Q: The target is a bacterial C2H2-type domain-containing protein.
Target sequence: MYKCPVCGYKGLEAPPYESGSPSFEICPSCGTEFGYDDAETDHATLRHVWIEAGAKWWSSSTCPPPGWNPYEQLREAKLPSN
Starting binder, an antibody Fv with heavy and light chains: VH: EVQLQQSGPELVKPGASVKMSCKASGYTFKKSIIHWVKQKPGQGLEWIGYILIKDDDAKYNEKFKGKATLTSDKSSSTAYMELSSLTSEDSAVYYCARGRSLRYWGQGTLVTVSA VL: DIVMTQSPATLSVTPGDRVSLSCRASQSVGLAFHWYRQKSHESPRLLIKYASLLSSGIPSRFSGSGSGSDFTLSINSVEPEDVGVYYCQNYKDYPITFGSGTKLEIK

Modelled complex:
Amino acid sequence: MYKCPVCGYKGLEAPPYESGSPSFEICPSCGTEFGYDDAETDHATLRHVWIEAGAKWWSSSTCPPPGWNPYEQLREAKLPSN
Amino acid sequence: EVQLQQSGPELVKPGASVKMSCKASGYTFKKSIIHWVKQKPGQGLEWIGYILIKDDDAKYNEKFKGKATLTSDKSSSTAYMELSSLTSEDSAVYYCARGRSLRYWGQGTLVTVSA
Amino acid sequence: DIVMTQSPATLSVTPGDRVSLSCRASQSVGLAFHWYRQKSHESPRLLIKYASLLSSGIPSRFSGSGSGSDFTLSINSVEPEDVGVYYCQNYKDYPITFGSGTKLEIK
């Protein structure tokens, strides 16, 4: 399992990038598609947008981990919450 | 280069159904999200829903539940929308669009519902 | 549903004018907000993403500002090819909603 560089979610099935090549995976937590959304917008900006929109769990098909808290996720990943 | 090619115009009668297609060019179709948007002639844009291709999972605007059905075929890189029980209110151009910021749009499919 | 209210409905201008288009959300959308332009007989085109970031290929005369519930699209010197209908969009919550549009036309 791999970590999302935008929101800190730790359950990605593939690394966002491998040898410079994007996975095109969509993070279920923040909804970022690697290789598309982050091609022209950096991860810090995408994180800020996600937080300002309420840091909501994005996926309707993947449930959040039990007890999921987006601010704890950010803190554990050592990412800014603001 | 991302391109979305939509099926041609449809002239249909009230009460019928229509199924339109949105064919994507690109490796990422299998993991992507395709949105569908309605625009009645001379009017604004109305979001119908999206389909997340990886999981074949669709989310609908409540206004279109029961009207629209979103499906996909990964092998042909094609998303589909079916509209049922057509009325004159369904006469519109229907667009598919890719991604969260809707950067790539198809050319639209004109549906005309006429007695 | 988040209601997006655009004003004015129509804006008639002369080439070279500086113009501003307004969009107000019925509740805060943070920065989950985009602007599109639709030319006659064409699909919408993404102009500005996340309130202020120009999409690839969009001229620098376009800019966006605002956050939360009040947003502005500015064109610092209108050109004839800017004619069309401009739509704002909420992407914070489902359903995704668009404003009713501002038609930009040349006198």
């Amino acid at each position: 399992m791999y970590k999302c560089p935008v929101c800190g979610y730790k359950g990605l099935e593939a690394p966002p990038y491998e040898s410079g090549s994007p996975s095109f995976e969509i993070c279920p937590s923040c909804g970022t598609e690697f290789g598309y959304d982050d091609a022209e917008t950096d991860h810090a900006t995408l994180r800020h947008v996600w937080i300002e929109a309420g840091a909501k769990w994005w996926s309707s098909s993947t449930c959040p981990p039990p007890g999921w808290n987006p601010y704890e996720q950010l803190r554990e990943a050592k990412l800014p919450s603001n | 280069e991302v391109q979305l090619q939509q099926s041609g115009p449809e002239l249909v009668k009230p009460g019928a159904s229509v199924k339109m297609s949105c064919k994507a060019s690109g490796y990422t179709f299998k993991k992507s999200i395709i949105h569908w948007v309605k625009q009645k002639p001379g009017q604004g844009l109305e979001w119908i829903g999206y389909i997340l291709i990886k999981d074949d999972d669709a989310k609908y605007n409540e206004k279109f539940k029961g009207k629209a059905t979103l499906t996909s075929d990964k092998s042909s890189s094609t998303a589909y929308m079916e509209l049922s029980s057509l009325t004159s209110e369904d006469s519109a151009v229907y667009y598919c669009a890719r991604g969260r910021s809707l950067r790539y749009w198809g050319q639209g499919t004109l549906v005309t519902v006429s007695a | 549903d988040i209601v997006m209210t655009q004003s004015p409905a129509t804006l008639s201008v002369t080439p070279g004018d500086r113009v501003s288009l307004s969009c107000r959300a019925s509740q805060s959308v943070g920065l989950a907000f985009h602007w599109y332009r639709q030319k006659s007989h064409e699909s919408p085109r993404l102009l500005i993403k996340y309130a202020s970031l120009l999409s690839s290929g969009i001229p620098s005369r376009f800019s966006g500002s605002g956050s939360g519930s009040d947003f502005t699209l500015s064109i610092n010197s209108v050109e004839p090819e800017d004619v069309g209908v401009y739509y704002c969009q909420n992407y914070k919550d489902y359903p995704i909603t668009f404003g009713s549009g501002t038609k930009l036309e040349i006198k």
All structures and outcomes discussed here are computed predictions; no assay has measured binding.

Q: Residues are counted straight along each chain; H: and L: mark the binder's heavy and light chains, and residues without a prefix are the target's. Trial 1 pairs H:K54R in CDR-H2 with L:Y50Q in CDR-L2. Quick sanity check on the pair: gain, loss, or wash?

A: Loss, by prediction. H:Lys54 forms a salt bridge with Glu13, and H:Arg54 keeps it while adding Glu25. L:Tyr50 packs against Leu46 and Val49, but L:Gln50 keeps only Val49. Losing the aromatic ring may cost more than the extra salt bridge returns, though the two mutations aren't separated. The starting design stays the baseline.

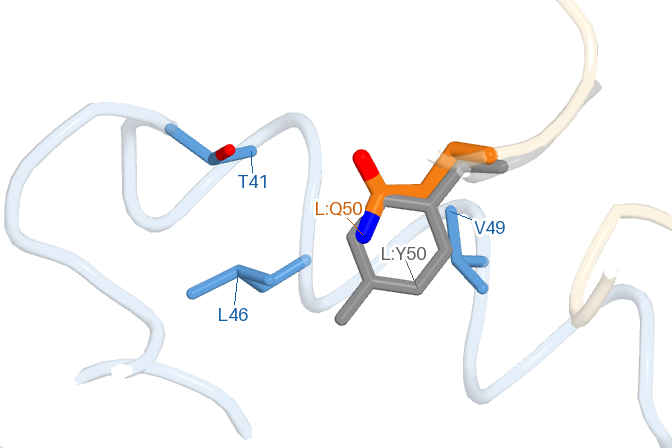
L:Y50Q, with the old side chain in gray, the new one in orange and the target's Thr41, Leu46 and Val49 in blue. In every panel, a dashed line is a polar contact in that particular model; the description keeps to bonds found in a majority of the models.

Q: Trial 2 is a single mutation in CDR-H2, H:D57Y. If the binder carried it, would its binding to the target get stronger?

A: Yes, it is predicted to get stronger. H:Asp57 packs on Ser61 alone. H:Tyr57 packs on both Ser60 and Ser61, and its side chain hydrogen-bonds to the backbone of Ser60. The larger side chain probably helps by covering more of this small, polar patch. H:Tyr57 joins the baseline.

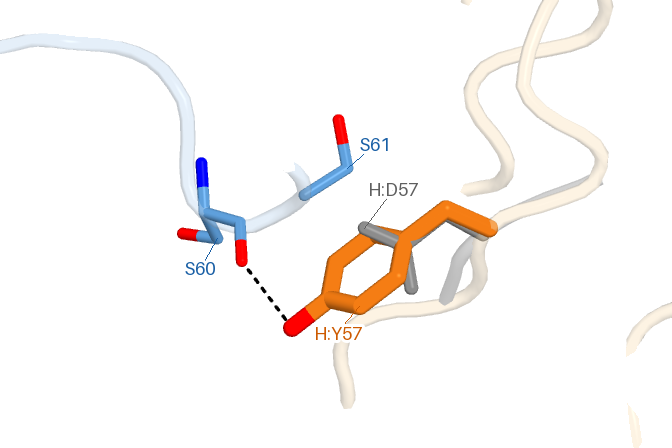
H:D57Y beside the target's Ser60 and Ser61.

Q: Trial 3 combines H:L52H in CDR-H2 with H:S101T and H:R103G in CDR-H3. Would you keep this variant or drop it?

A: Keep it; predicted binding improves. H:Leu52 packs on Trp58, while H:His52 reaches Ile26 as well. H:Ser101 makes only slight contact with Tyr36 and Asp37; H:Thr101 hydrogen-bonds to Tyr36. H:Gly103 gives up the arginine's salt bridge with Glu40 but keeps a backbone hydrogen bond to Tyr36. The new contacts may outweigh the lost one, but credit can't be divided among the three. All three enter the baseline.

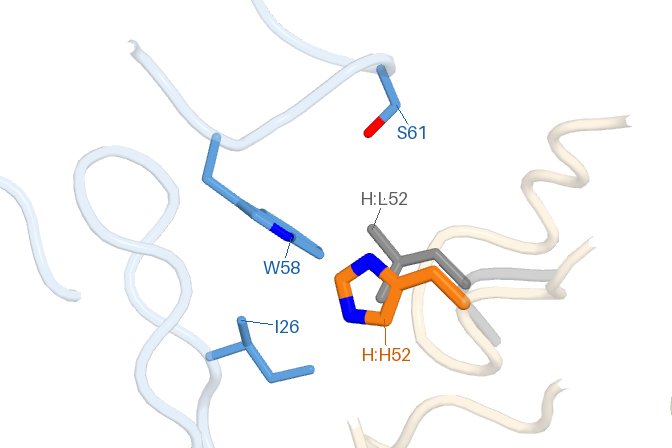
H:L52H near the target's Ile26, Trp58 and Ser61.

Q: Trial 4 brings together H:R98E in CDR-H3 with L:Y50L and L:L53M in CDR-L2. Indicate the direction of any change in binding to the target.

A: Sharply downward: binding is predicted to deteriorate a great deal. H:Arg98 has a salt bridge with Glu33 and contacts Tyr36; H:Glu98 instead puts a negative charge near Glu33. L:Leu50 loses Leu46 and keeps Val49, while L:Met53 gains packing on Thr41. The charge reversal is a likely contributor, but not an isolated one. The baseline stands.

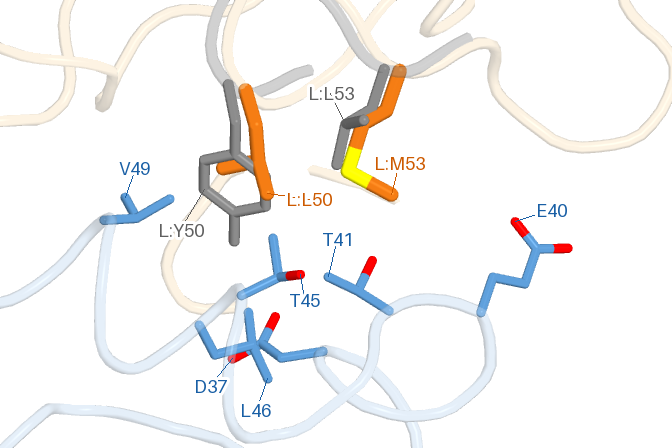
L:Y50L and L:L53M, with the target's Asp37, Glu40, Thr41, Thr45, Leu46 and Val49.

Q: Trial 5 has H:Y50K in CDR-H2 and H:R100Y in CDR-H3. What is the expected binding outcome relative to the baseline?

A: Likely strongly impaired. H:Tyr50 only grazes Trp58 and Ser60, but H:Arg100 hydrogen-bonds to the backbone of Cys30 and forms a salt bridge with Asp37. Tyrosine can't supply that positive charge. The model doesn't place the variant reliably, so its new contacts can't be read, and the two mutations remain entangled. The baseline is unchanged.

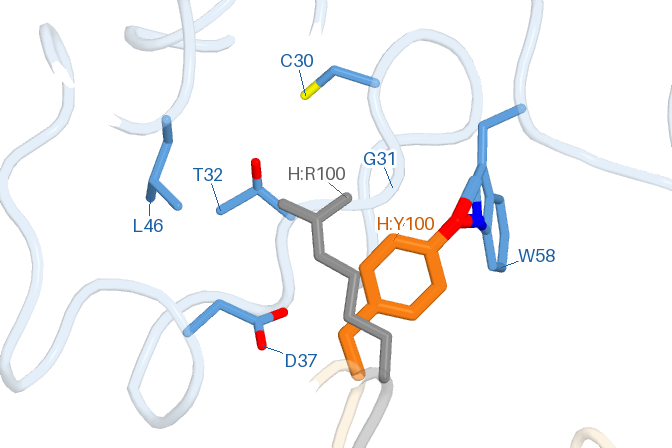
H:R100Y with the target's Cys30, Gly31, Thr32, Asp37, Leu46 and Trp58.

Q: Trial 6 tests H:T28D in CDR-H1 with H:Y104Q in CDR-H3. Gain, loss, or wash?

A: A predicted wash. Position H:28 packs on Phe24 with either residue. H:Tyr104 packs on Tyr36, whereas H:Gln104 has little contact with it. The pair seems to tolerate that loss, and the contacts don't show why. Neither mutation is carried forward.

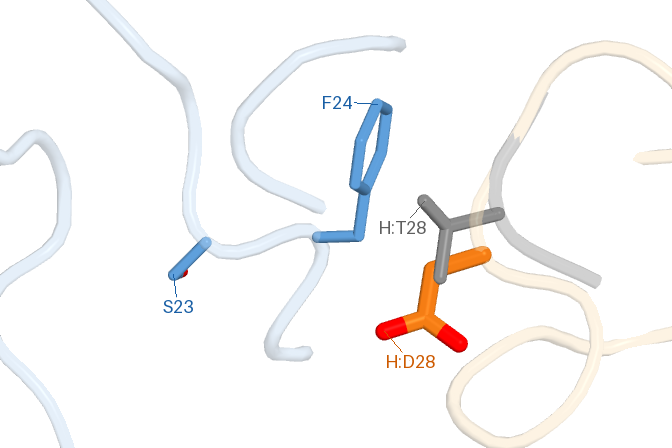
H:T28D near the target's Ser23 and Phe24, from the paired variant.

Q: Trial 7 takes H:T28D by itself. Would binding to the target get stronger?

A: No, it is predicted to stay about the same. H:Asp28 packs on Phe24 just as H:Thr28 does, so the unchanged contact fits the unchanged outcome. The baseline keeps threonine.

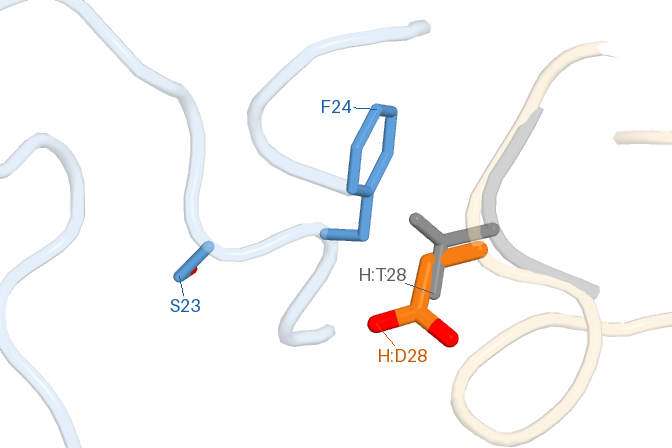
H:T28D alone, with the target's Ser23 and Phe24.

Q: Trial 8 joins H:K30S in CDR-H1 to H:H52Y and H:Y57D in CDR-H2. Keep it or drop it?

A: Either way; predicted binding doesn't shift. Position H:30 has no steady target contact before or after. H:Tyr52 packs on Ile26 and Trp58, as H:His52 does. H:Asp57 gives up packing on Ser60 but hydrogen-bonds to it and still packs on Ser61. Since H:D57Y helped alone in trial 2, its benefit may depend on the surrounding residues, or the other changes may compensate. The baseline stays.

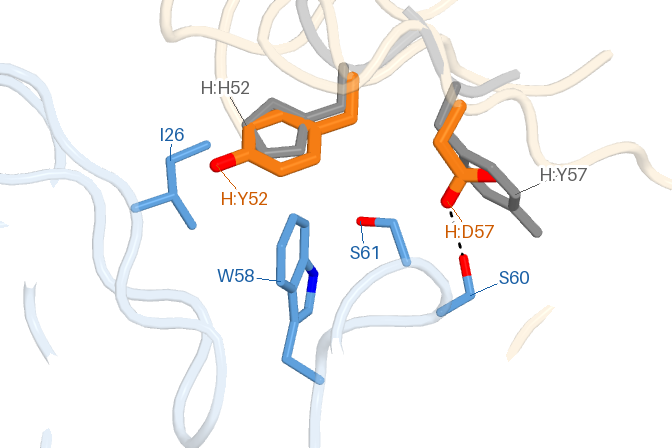
H:H52Y and H:Y57D near the target's Ile26, Trp58, Ser60 and Ser61.

Q: Trial 9 is H:K59N, also in CDR-H2. Which way does binding move?

A: No directional change is predicted. H:Lys59 grazes Ser60, while H:Asn59 hydrogen-bonds to it. One added polar contact here doesn't appear to be worth much. The baseline keeps lysine.

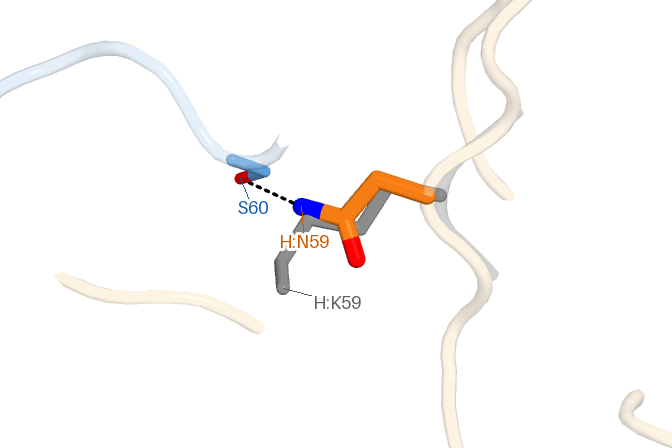
H:K59N beside the target's Ser60.

Q: Trial 10 groups H:R100S in CDR-H3 with L:L31I in CDR-L1 and L:Y94K in CDR-L3. What outcome is expected against the baseline?

A: Likely strongly impaired. H:Ser100 keeps a hydrogen bond to Asp37 but loses the arginine's salt bridge there and its bond to the backbone of Cys30. L:Ile31 still packs on Val49 and adds contacts with His48 and Glu52. L:Lys94 loses a slight touch on Trp58. The short, uncharged serine is a plausible weak point, though the trial doesn't isolate it. The baseline holds.

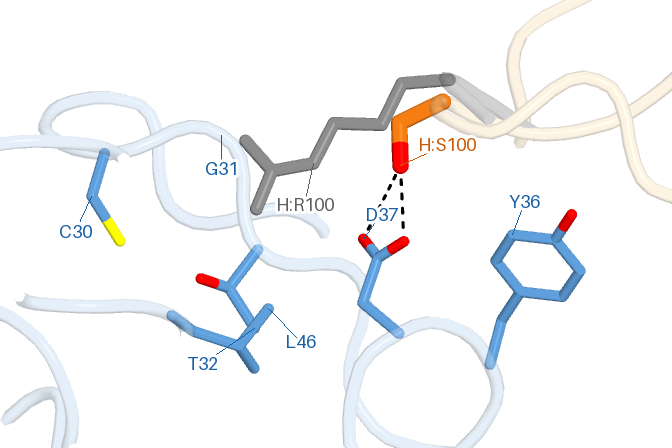
H:R100S with the target's Cys30, Gly31, Thr32, Tyr36, Asp37 and Leu46.

Q: Trial 11 has H:K31R and H:S32A in CDR-H1 plus H:T101I in CDR-H3. Gain, loss, or wash?

A: Loss, and a large one by prediction. H:Arg31 keeps its packing on Phe24 and Glu25 and adds a salt bridge with Glu25. H:Ala32 loses slight contacts with Ile26 and Glu33. H:Ile101 loses the threonine's hydrogen bond to Tyr36, which its hydrocarbon side chain can't make. That may contribute, but the three changes aren't separated. The baseline stays.

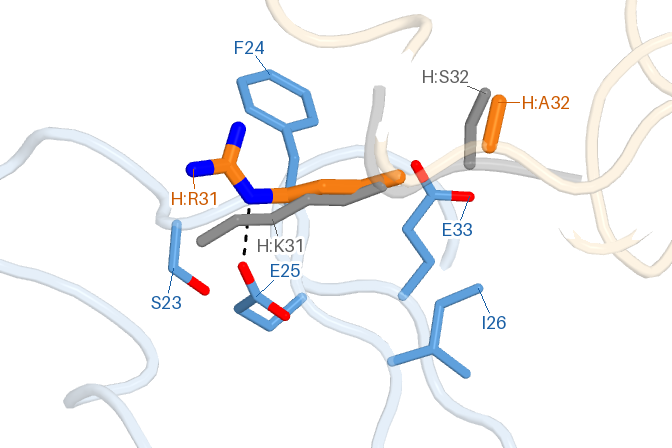
H:K31R and H:S32A near the target's Ser23, Phe24, Glu25, Ile26 and Glu33.

Q: Trial 12 changes three light-chain residues: L:Y50S and L:S56D in CDR-L2, and L:D93Q in CDR-L3. Would the binder hold the target more strongly?

A: No, it is predicted to weaken greatly. L:Ser50 loses Leu46 and nearly all contact with Val49. L:Asp56 replaces a hydrogen bond to Glu40 with a nearby like charge. L:Gln93, being neutral, loses the salt bridge with Lys56. Each change removes something favorable, so the loss can't be pinned on one. The baseline remains.

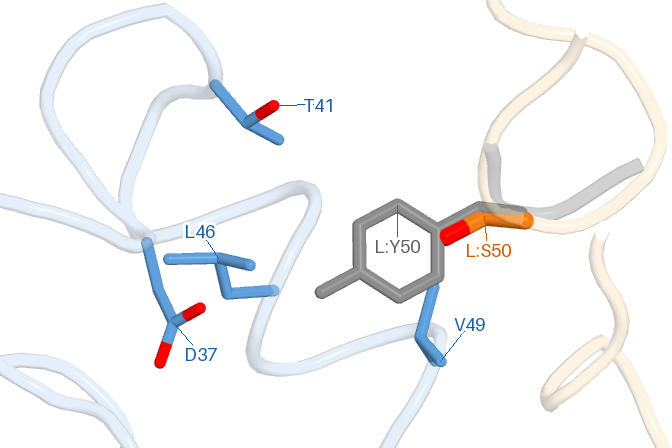
L:Y50S with the target's Asp37, Thr41, Leu46 and Val49.

Q: Trial 13 combines H:D55Q and H:K59S in CDR-H2 with H:G103L in CDR-H3. Would you keep it or drop it?

A: Drop it; predicted binding suffers. H:Asp55 hydrogen-bonds to Ser61 and packs on it, but H:Gln55 only grazes it. H:Ser59 loses a slight contact with Ser60. H:Leu103 loses the glycine's backbone hydrogen bond to Tyr36, perhaps because the added bulk fits poorly. No single change can be blamed. The baseline stands.

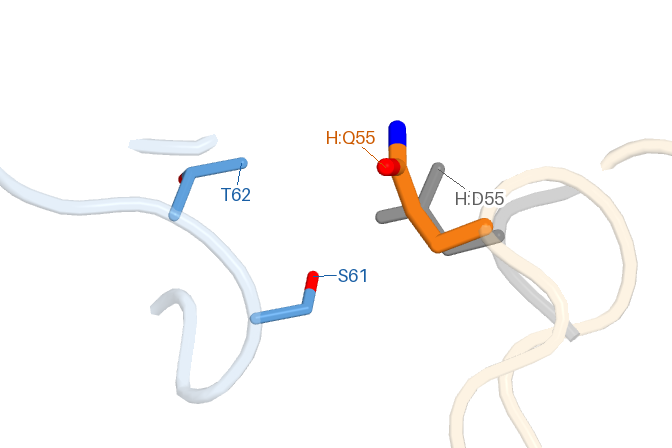
H:D55Q near the target's Ser61 and Thr62.

Q: Trial 14 pairs L:G30A in CDR-L1 with L:P95T in CDR-L3. Which direction does binding take?

A: Upward: binding is predicted to improve. L:Gly30 grazes Glu52, while L:Ala30 packs on it, probably through its added methyl group. Position L:95 has no steady target contact either way. Nearby, L:Tyr91 gains a hydrogen bond to Trp58 and L:Tyr94 one to Trp50, while L:Lys92 loses packing on Ala53. The pair's credit stays shared, and both mutations join the baseline.

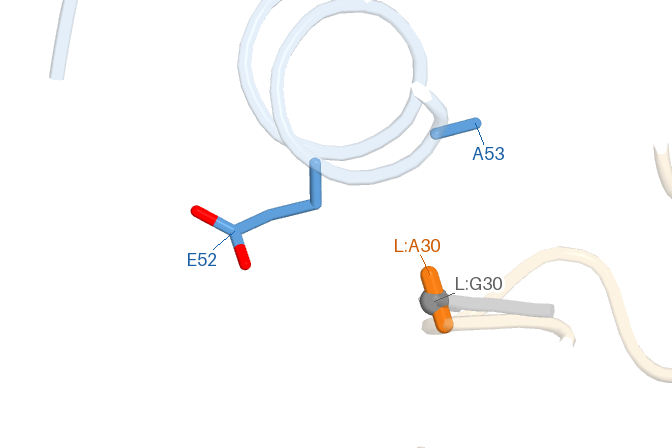
L:G30A near the target's Glu52 and Ala53.

Q: Trial 15 puts H:R100G in CDR-H3 together with L:S55A in CDR-L2. What is the expected result relative to the baseline?

A: Likely impaired. H:Arg100 hydrogen-bonds to the backbone of Cys30 and Gly31 and forms a salt bridge with Asp37. H:Gly100, with no side chain to do either, only grazes Tyr36. L:Ala55 loses a slight contact with Glu40. The arginine's loss looks the larger, though the mutations came together. The baseline stays.

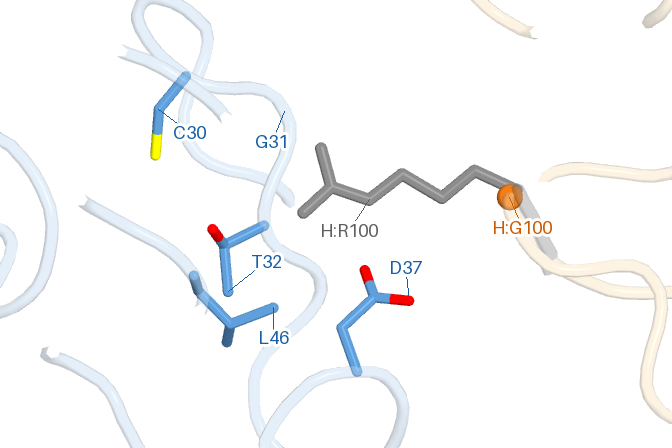
H:R100G with the target's Cys30, Gly31, Thr32, Asp37 and Leu46.

Q: Trial 16 pairs H:H52Y in CDR-H2 with L:Y94H in CDR-L3. Gain, loss, or wash?

A: A predicted wash. H:His52 packs on Trp58; H:Tyr52 does too and adds Ile26. L:Tyr94 hydrogen-bonds to Trp50 and the backbone of Lys56, and packs along Lys56, Trp57 and Trp58. L:His94 still packs on Trp58, but now hydrogen-bonds to its backbone and to Ser60. The exchange of contacts may roughly balance. The baseline is unchanged.

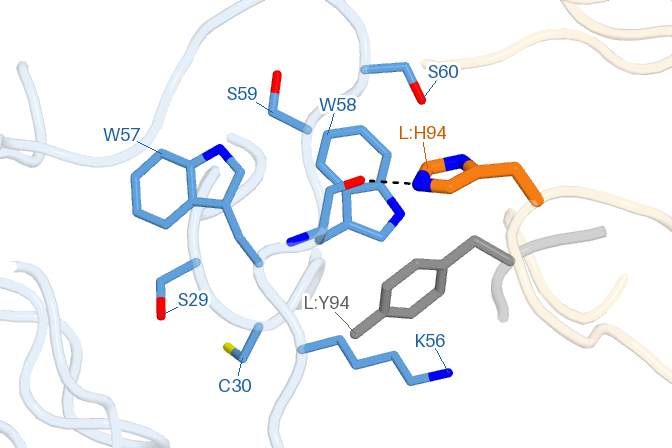
L:Y94H near the target's Ser29, Cys30, Lys56, Trp57, Trp58, Ser59 and Ser60.

Q: Which design is best overall?

A: The baseline set in trial 14. It carries H:L52H, H:D57Y, H:S101T, H:R103G, L:G30A and L:P95T, and is predicted to bind far better than the start.
Final binder: VH: EVQLQQSGPELVKPGASVKMSCKASGYTFKKSIIHWVKQKPGQGLEWIGYIHIKDDYAKYNEKFKGKATLTSDKSSSTAYMELSSLTSEDSAVYYCARGRTLGYWGQGTLVTVSA VL: DIVMTQSPATLSVTPGDRVSLSCRASQSVALAFHWYRQKSHESPRLLIKYASLLSSGIPSRFSGSGSGSDFTLSINSVEPEDVGVYYCQNYKDYTITFGSGTKLEIK

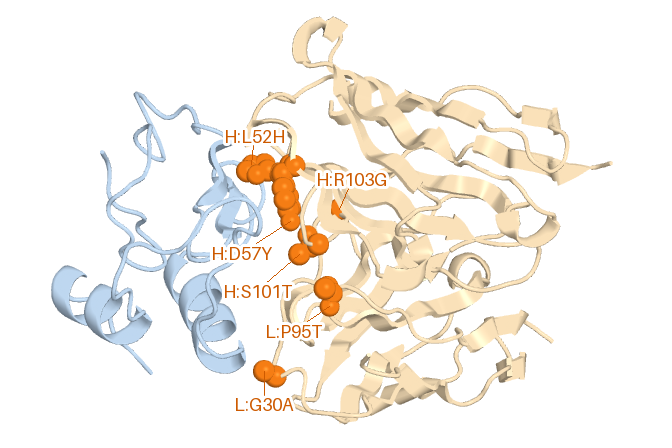
The whole final complex, with the target in pale blue, the binder in pale orange and the side chains that differ from the start as orange spheres.

Q: What does this target want from a binder?

A: The predictions favor positive charge in CDR-H3. H:Arg100 serves Asp37 and the backbone of Cys30 and Gly31; tyrosine, serine and glycine there all appear in losing variants, always with other mutations. H:Arg98 faces Glu33, so avoid a negative charge there.

On the light chain, they favor an aromatic L:Tyr50 over Leu46 and Val49. Glutamine, leucine and serine all come with losses, again never alone. Keeping L:Asp93 opposite Lys56, and an uncharged L:Ser56 beside Glu40, also looks prudent, though these were only changed together.

Near Trp58, H:52 accepts histidine or tyrosine. At Ser60 and Ser61, H:Tyr57 helps alone, yet a variant returning it to aspartate alongside two other changes holds level. H:Asp55 is worth keeping for Ser61. Around Tyr36, H:Thr101 and H:Gly103 sit in the best design, while isoleucine and leucine there belong to losing groups.

Some positions are forgiving: H:28 takes threonine or aspartate, and H:59 takes lysine or asparagine. L:Ala30 and L:Thr95 help as a pair, with their separate shares unknown. Above all, avoid trading away charge pairs or the aromatic contact at L:50 for a few new contacts elsewhere.